# Side-chain changes in a minibinder against Fusobacteriales RecO

The target is the DNA repair protein RecO from Fusobacteriales.

Target sequence: MIFLRGKGIIIAKKDIEEADRYITIFMEDYGKVSTVIKGIRKSKKRDKTAVDILSLTDFQFYKKNDSLIISNFSTVKDYIGIKSDIDKINIAFYIFSILNQILVENGRNRKIYEVLEKTLDYLNTSNDERKNYLLILFFLNTLIKEEGISLEDNSNMEELQVVVETQRKVEIDDNVKRILQYLFEDNLKVVINDEKYKINYIRKAILVLENYINFHLDTNINAQKILWGALLW

Starting binder sequence: MLRPIRAYLRFIVENLSLEAAGGEELLDELAREWFELYEDEEAGRITEEERRARQREVFARYYRRFRELVAADRR

Computed backbone of the complex, before any changes:
């Protein structure tokens, strides 16, 4: 029996049966994997927060019949700074909902993993709400590039408008257009440094890219539900 | 409106593994403070920005209290 090791970020969980937990892990070297940790909910010895959502965890595991079986785990990063801040929790959960819909099972994507880990590291200590929302835009654009639906030239805005107009009426005013243009040019520093680009424009830009992703990748991502509490109303 | 707020906050508590003995009472307190901030915003006493900032502060305080309940429950 050959044991493997790797780290991953737990992006979803579901408690099942009497004592078990189903977890979805985005592994640095093994992609998205799902597995069951048997008995964890009744264990007094094992740290179940290590197999909880919003944990970077080092795993020892082996493969049995196409299944990944966890034998040991230990926490690498607990992200307490995110877990104690409801806005940061919602941002992380939004990102995780996207990843859970688009990542291929067992398909390694190191670029998305690196950006995710850096995103969570920044969020964990950030005191800048506006930058936290801009980080979502950066993450969405990373996904767009990695999925091969990149918006790299001047025709980008026309294509984006067509997609948004056919799916729902979302106003794309000049400030939203400028934010997106800077994003596609890999120049978000201009937006960061100019206070006129307030959070409400950044929120609209997120919705625009969300609609684009949902259209092209056939996903059902919903920032209104997760990020801004529309679920409650 | 209080019931949907409580459901949302329970979802957060459960996803962060903060369930513990005494947690239902603590969740009720959190949900009531959460709801009161929406009432303040609707009445014009605070802005949306101020409501979000205060909800972050409220959640941070209750997160610590939930962590204490979970730690005590492990004993």

All structures and binding effects described here are computed predictions, and none has been measured.

## Trial 1: R56F

R56F, in the binder's third helix, scores far below the starting design. The arginine lies against target D85 and D87 and forms salt bridges with D87 and E129, whereas phenylalanine keeps only the D85 contact. Elsewhere, binder F59 loses target S84, binder N15 gains target I53, and binder Y38 reaches target L232 and the backbone of G229. These gains apparently cannot offset the loss of a positive charge in an acidic patch. The starting design remains the running best.

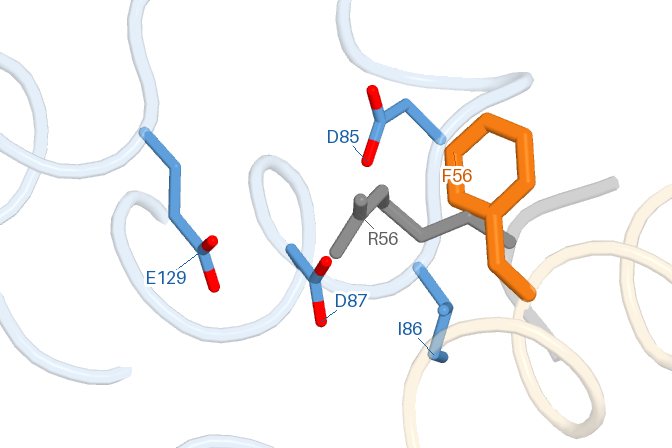
R56F near target D85, I86, D87 and E129, with the old side chain in gray, the new one in orange and target residues in blue. The close-ups each come from a single predicted structure, whose polar contacts are dashed; the description keeps to bonds found in a majority of the models.

## Trial 2: I12F

I12F, in the binder's first helix, is predicted to be neutral and is not kept. Phenylalanine covers the same hydrophobic target residues as isoleucine, I86, I89 and F93, although binder N15 loses its contact with F93. The patch seems to accept a larger nonpolar group without rewarding it.

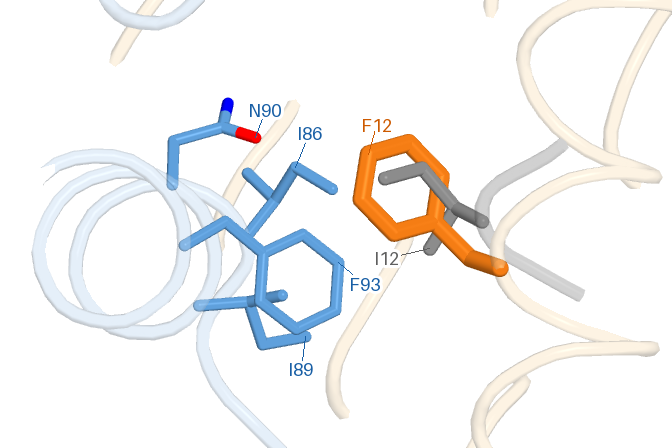
I12F beside target I86, I89, N90 and F93.

## Trial 3: R52Y

With R52Y in the third helix, the design is expected to be a weaker binder, so the running best stands. The arginine forms a salt bridge with target E129 but also sits near the like charge of target R203. Tyrosine rests against R203 and gives up the E129 pairing, and the bridge from binder E48 to R203 also disappears. The lost attraction probably outweighs any relief from repulsion.

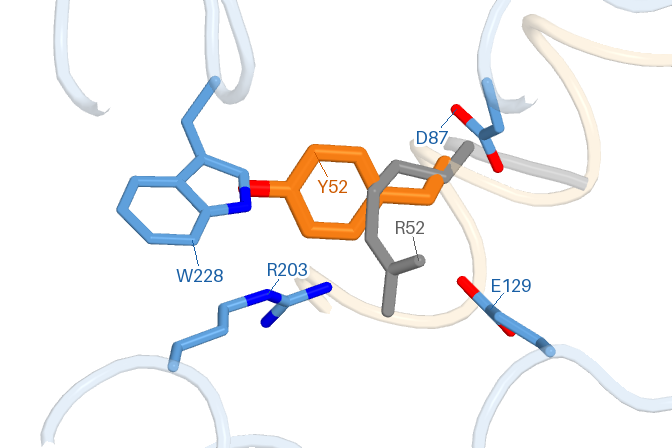
R52Y with target D87, E129, R203 and W228.

## Trial 4: R56L

R56L comes out far behind in the prediction and is discarded. Leucine preserves the arginine's contacts with target D85 and D87 but cannot form the salt bridges to D87 and E129. Because no other contact changes, this trial points to charge pairing as the arginine's main contribution.

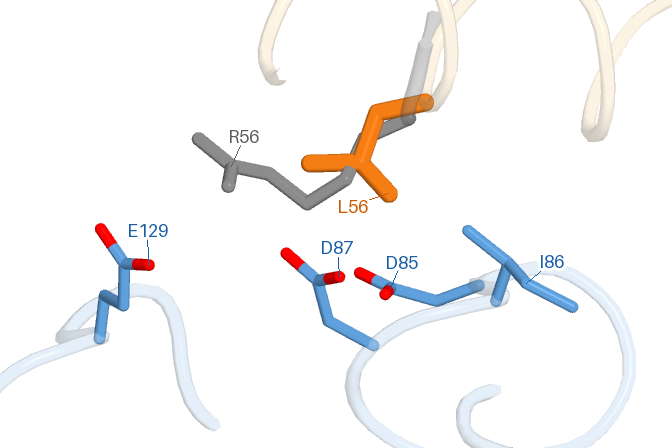
R56L among target D85, I86, D87 and E129.

## Trial 5: R56G

R56G is predicted to be strongly deleterious, and the arginine stays. Without a side chain, the position loses its contacts with target D85, D87 and E129 and only grazes I86. Glycine may also destabilize the helix, but the missing charge is the feature it shares with phenylalanine and leucine.

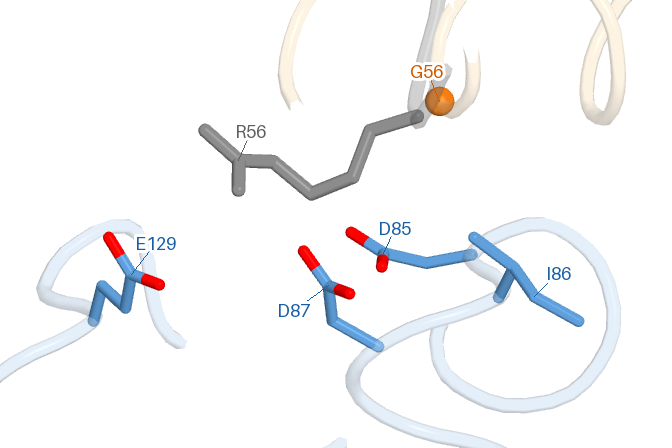
R56G and target D85, I86, D87 and E129.

## Trial 6: I12E

I12E scores below the running best and is dropped. Of the isoleucine's target partners, glutamate retains I86 and loses I89 and F93, while neighboring binder F11 also loses F93. A carboxylate is costly to remove from water, which probably makes it a poor match for this nonpolar surface.

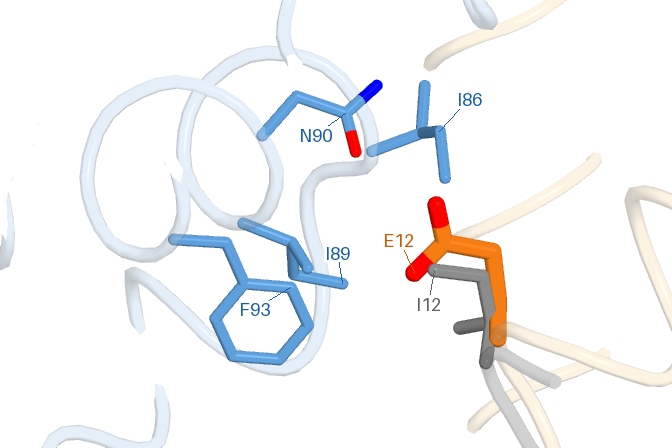
I12E facing target I86, I89, N90 and F93.

## Trial 7: F59W

F59W, in the third helix, is predicted to be beneficial and becomes the running best. Tryptophan keeps the phenylalanine's contacts with target S84, I86 and I89, extends to D85, and forms a hydrogen bond with the backbone of target K83. Binder N15 also gains a contact with target I53. The indole likely suits this site because it combines a broad nonpolar face with an NH donor, which phenylalanine lacks.

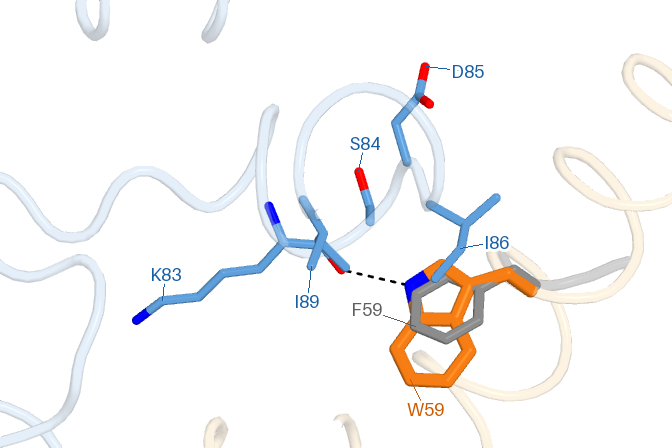
F59W alongside target K83, S84, D85, I86 and I89.

## Trial 8: I12N

I12N comes out behind the running best in the prediction and is not adopted. Asparagine makes only marginal contact with target I86, I89 and F93, all of which isoleucine engages. Binder N15 gains a backbone hydrogen bond to target K13, apparently without making up the difference. Together with I12E, this suggests that the patch disfavors polar side chains, whether charged or not.

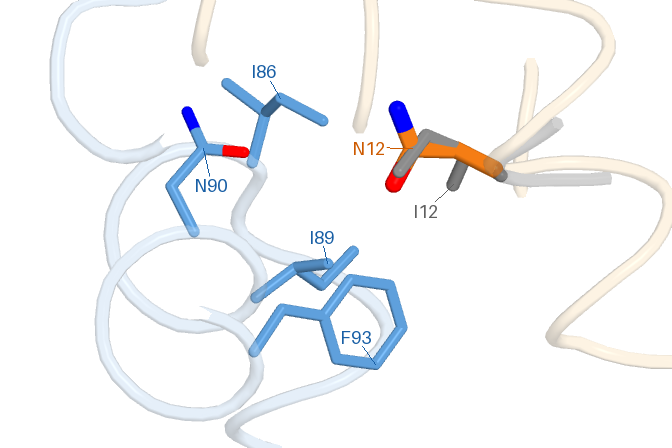
I12N next to target I86, I89, N90 and F93.

## Trial 9: S17H

S17H, in the loop after the binder's first helix, is expected to give a weaker binder, and serine is retained. In the running best, the serine forms hydrogen bonds with target K13 and D52. Histidine lies against both without those bonds, and instead touches and hydrogen-bonds to target R21. Binder L16 gains target I89. The added contacts seem to be worth less than the bonds made by the small hydroxyl side chain.

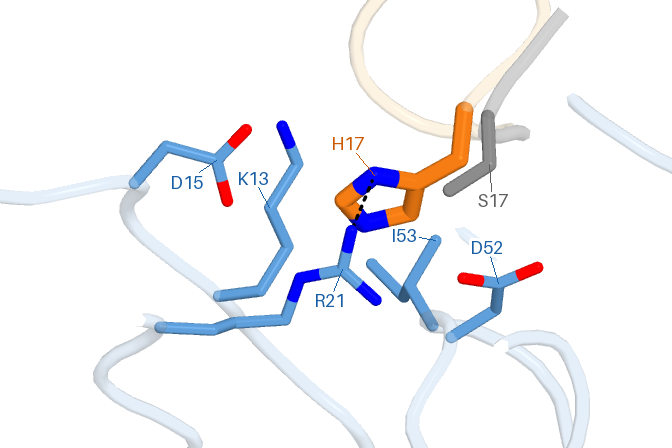
S17H with target K13, D15, R21, D52 and I53.

## Trial 10: R56M

R56M is predicted to be severely damaging and is set aside. Methionine only brushes target S84, D85 and D87, and the salt bridges to D87 and E129 vanish, as does the one between binder E48 and target R203. Methionine is long and flexible like arginine, so those properties appear insufficient without the charge.

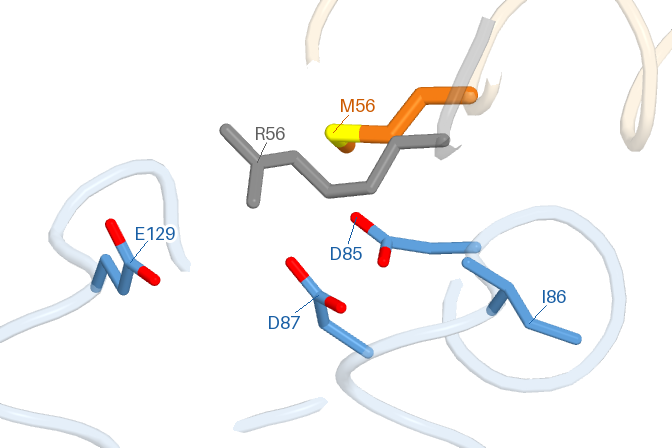
R56M near target D85, I86, D87 and E129.

## Trial 11: F11A

F11A, in the first helix, scores about level with the running best, which is unchanged. The phenylalanine touches target F93 and W233, whereas alanine has no persistent partner, and binder I12 also loses F93. The contacts do not explain why these losses cost so little, but the ring appears dispensable.

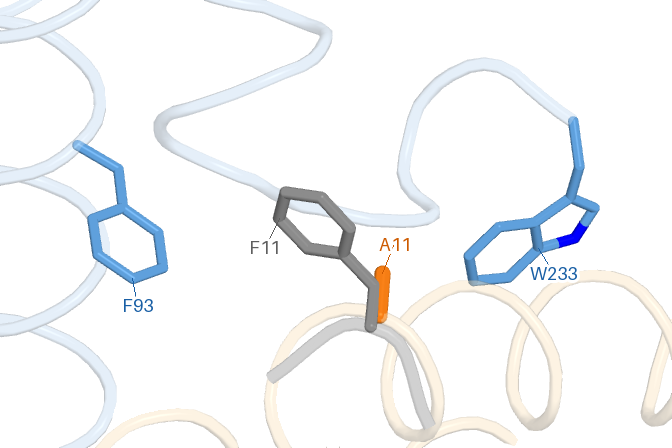
F11A opposite target F93 and W233.

## Trial 12: S17P

The loop change S17P scores far below the running best and is rejected. Proline touches target D52 but loses the serine's hydrogen bonds to K13 and D52. Histidine loses the same bonds at a smaller cost. The larger penalty here may arise because proline makes no replacement bond, lacks a backbone NH and restricts the shape of the loop.

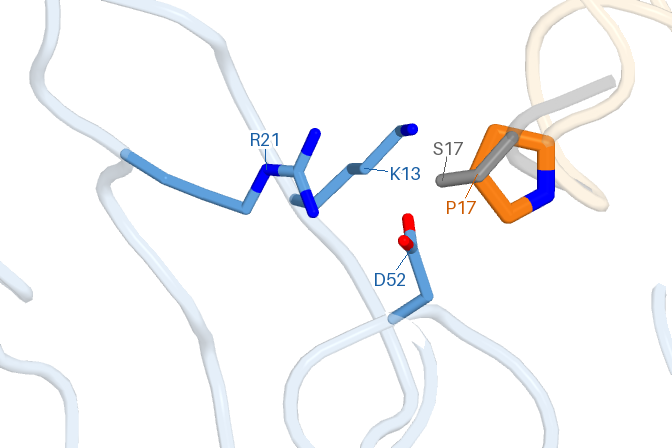
S17P beside target K13, R21 and D52.

## Trial 13: N15Q

N15Q, near the end of the first helix, comes out ahead in the prediction and joins F59W in the running best. The asparagine touches target I53 and F93. Glutamine keeps F93, gives up I53 and makes a backbone hydrogen bond to target K13. Its extra methylene and greater helix preference may position this segment more favorably. The bond alone is an uncertain explanation, since asparagine also forms it in some designs, including the starting one.

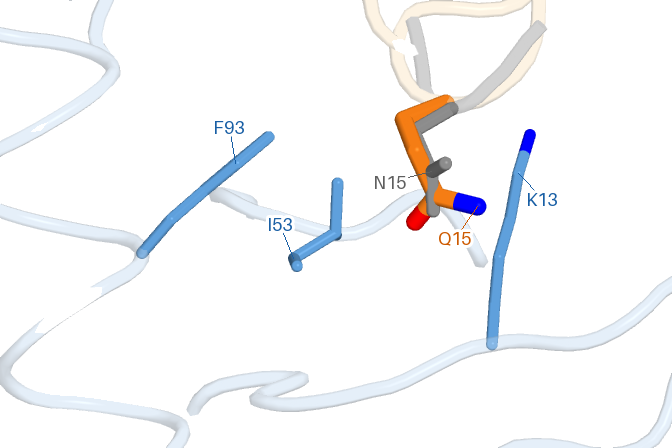
N15Q with target K13, I53 and F93.

## Trial 14: R74N

R74N, at the binder's C-terminal end, is predicted to be tolerated but brings no gain and is not carried forward. The arginine only skims target K48 and T49, and asparagine makes no lasting contact. This position seems too peripheral for its charge to matter.

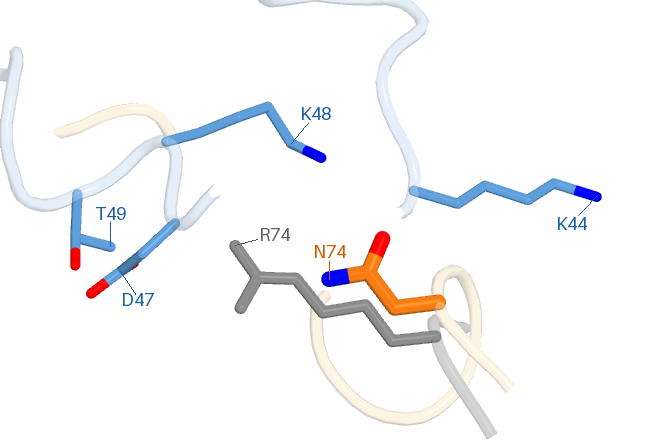
R74N near target K44, D47, K48 and T49.

## Trial 15: E48V

E48V, in the third helix, is predicted to be neutral, so glutamate stays. Valine loses the salt bridge to target R203 and finds no other stable partner. Binder R56 also loses its contact with target D85 and its bridge to E129, while keeping the bridge to D87. The E48 pairing thus appears optional, and D87 may be the more important partner of R56.

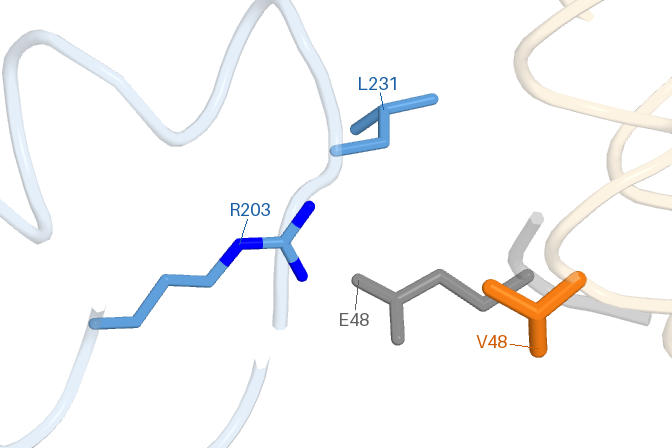
E48V with target R203 and L231.

## Trial 16: Y8F

Y8F, in the first helix, scores about the same as the running best and is not taken up. Removing the hydroxyl eliminates a hydrogen bond to target N90, while the ring gains contacts with target I86 and L231. The polar bond and the nonpolar contacts may be of similar value.

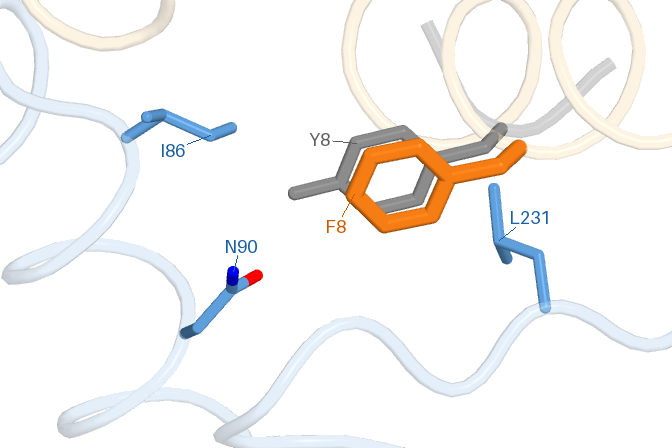
Y8F among target I86, N90 and L231.

## The final design

The best design overall carries F59W and N15Q. It is expected to be a stronger binder than the starting design, and its interface is predicted with confidence.

Final binder sequence: MLRPIRAYLRFIVEQLSLEAAGGEELLDELAREWFELYEDEEAGRITEEERRARQREVWARYYRRFRELVAADRR

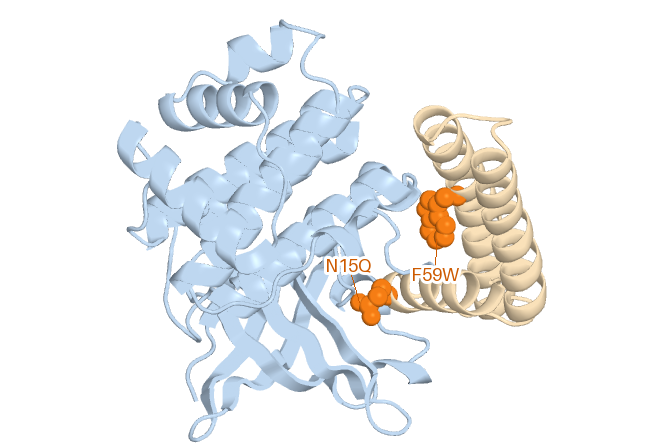
The final complex, with the target in pale blue, the binder in pale orange and the side chains that differ from the start as orange spheres.

## What the predictions favor against RecO

The predictions favor positive charge facing the target's acidic patch. Binder R56, which pairs with target D87 and E129, is the clearest requirement, since every uncharged replacement tried carries a large predicted penalty. Binder R52 reaches the same acidic residues in the final design and is preferred to tyrosine.

The hydrophobic surface of target I86, I89 and F93 calls for a nonpolar side chain at binder position 12, where isoleucine and phenylalanine serve about equally. At binder position 59, tryptophan is favored, probably because it covers I86 and I89 while bonding to the target's K83 backbone. Near target K13 and D52, the preference is for glutamine at binder position 15 and a small hydrogen-bonding serine at 17.

Binder positions 8, 11, 48 and 74 each tolerate the single change tried. The changes to avoid, according to the predictions, are removing the charge at 56 or 52, placing a polar residue at 12, and putting histidine or especially proline at 17.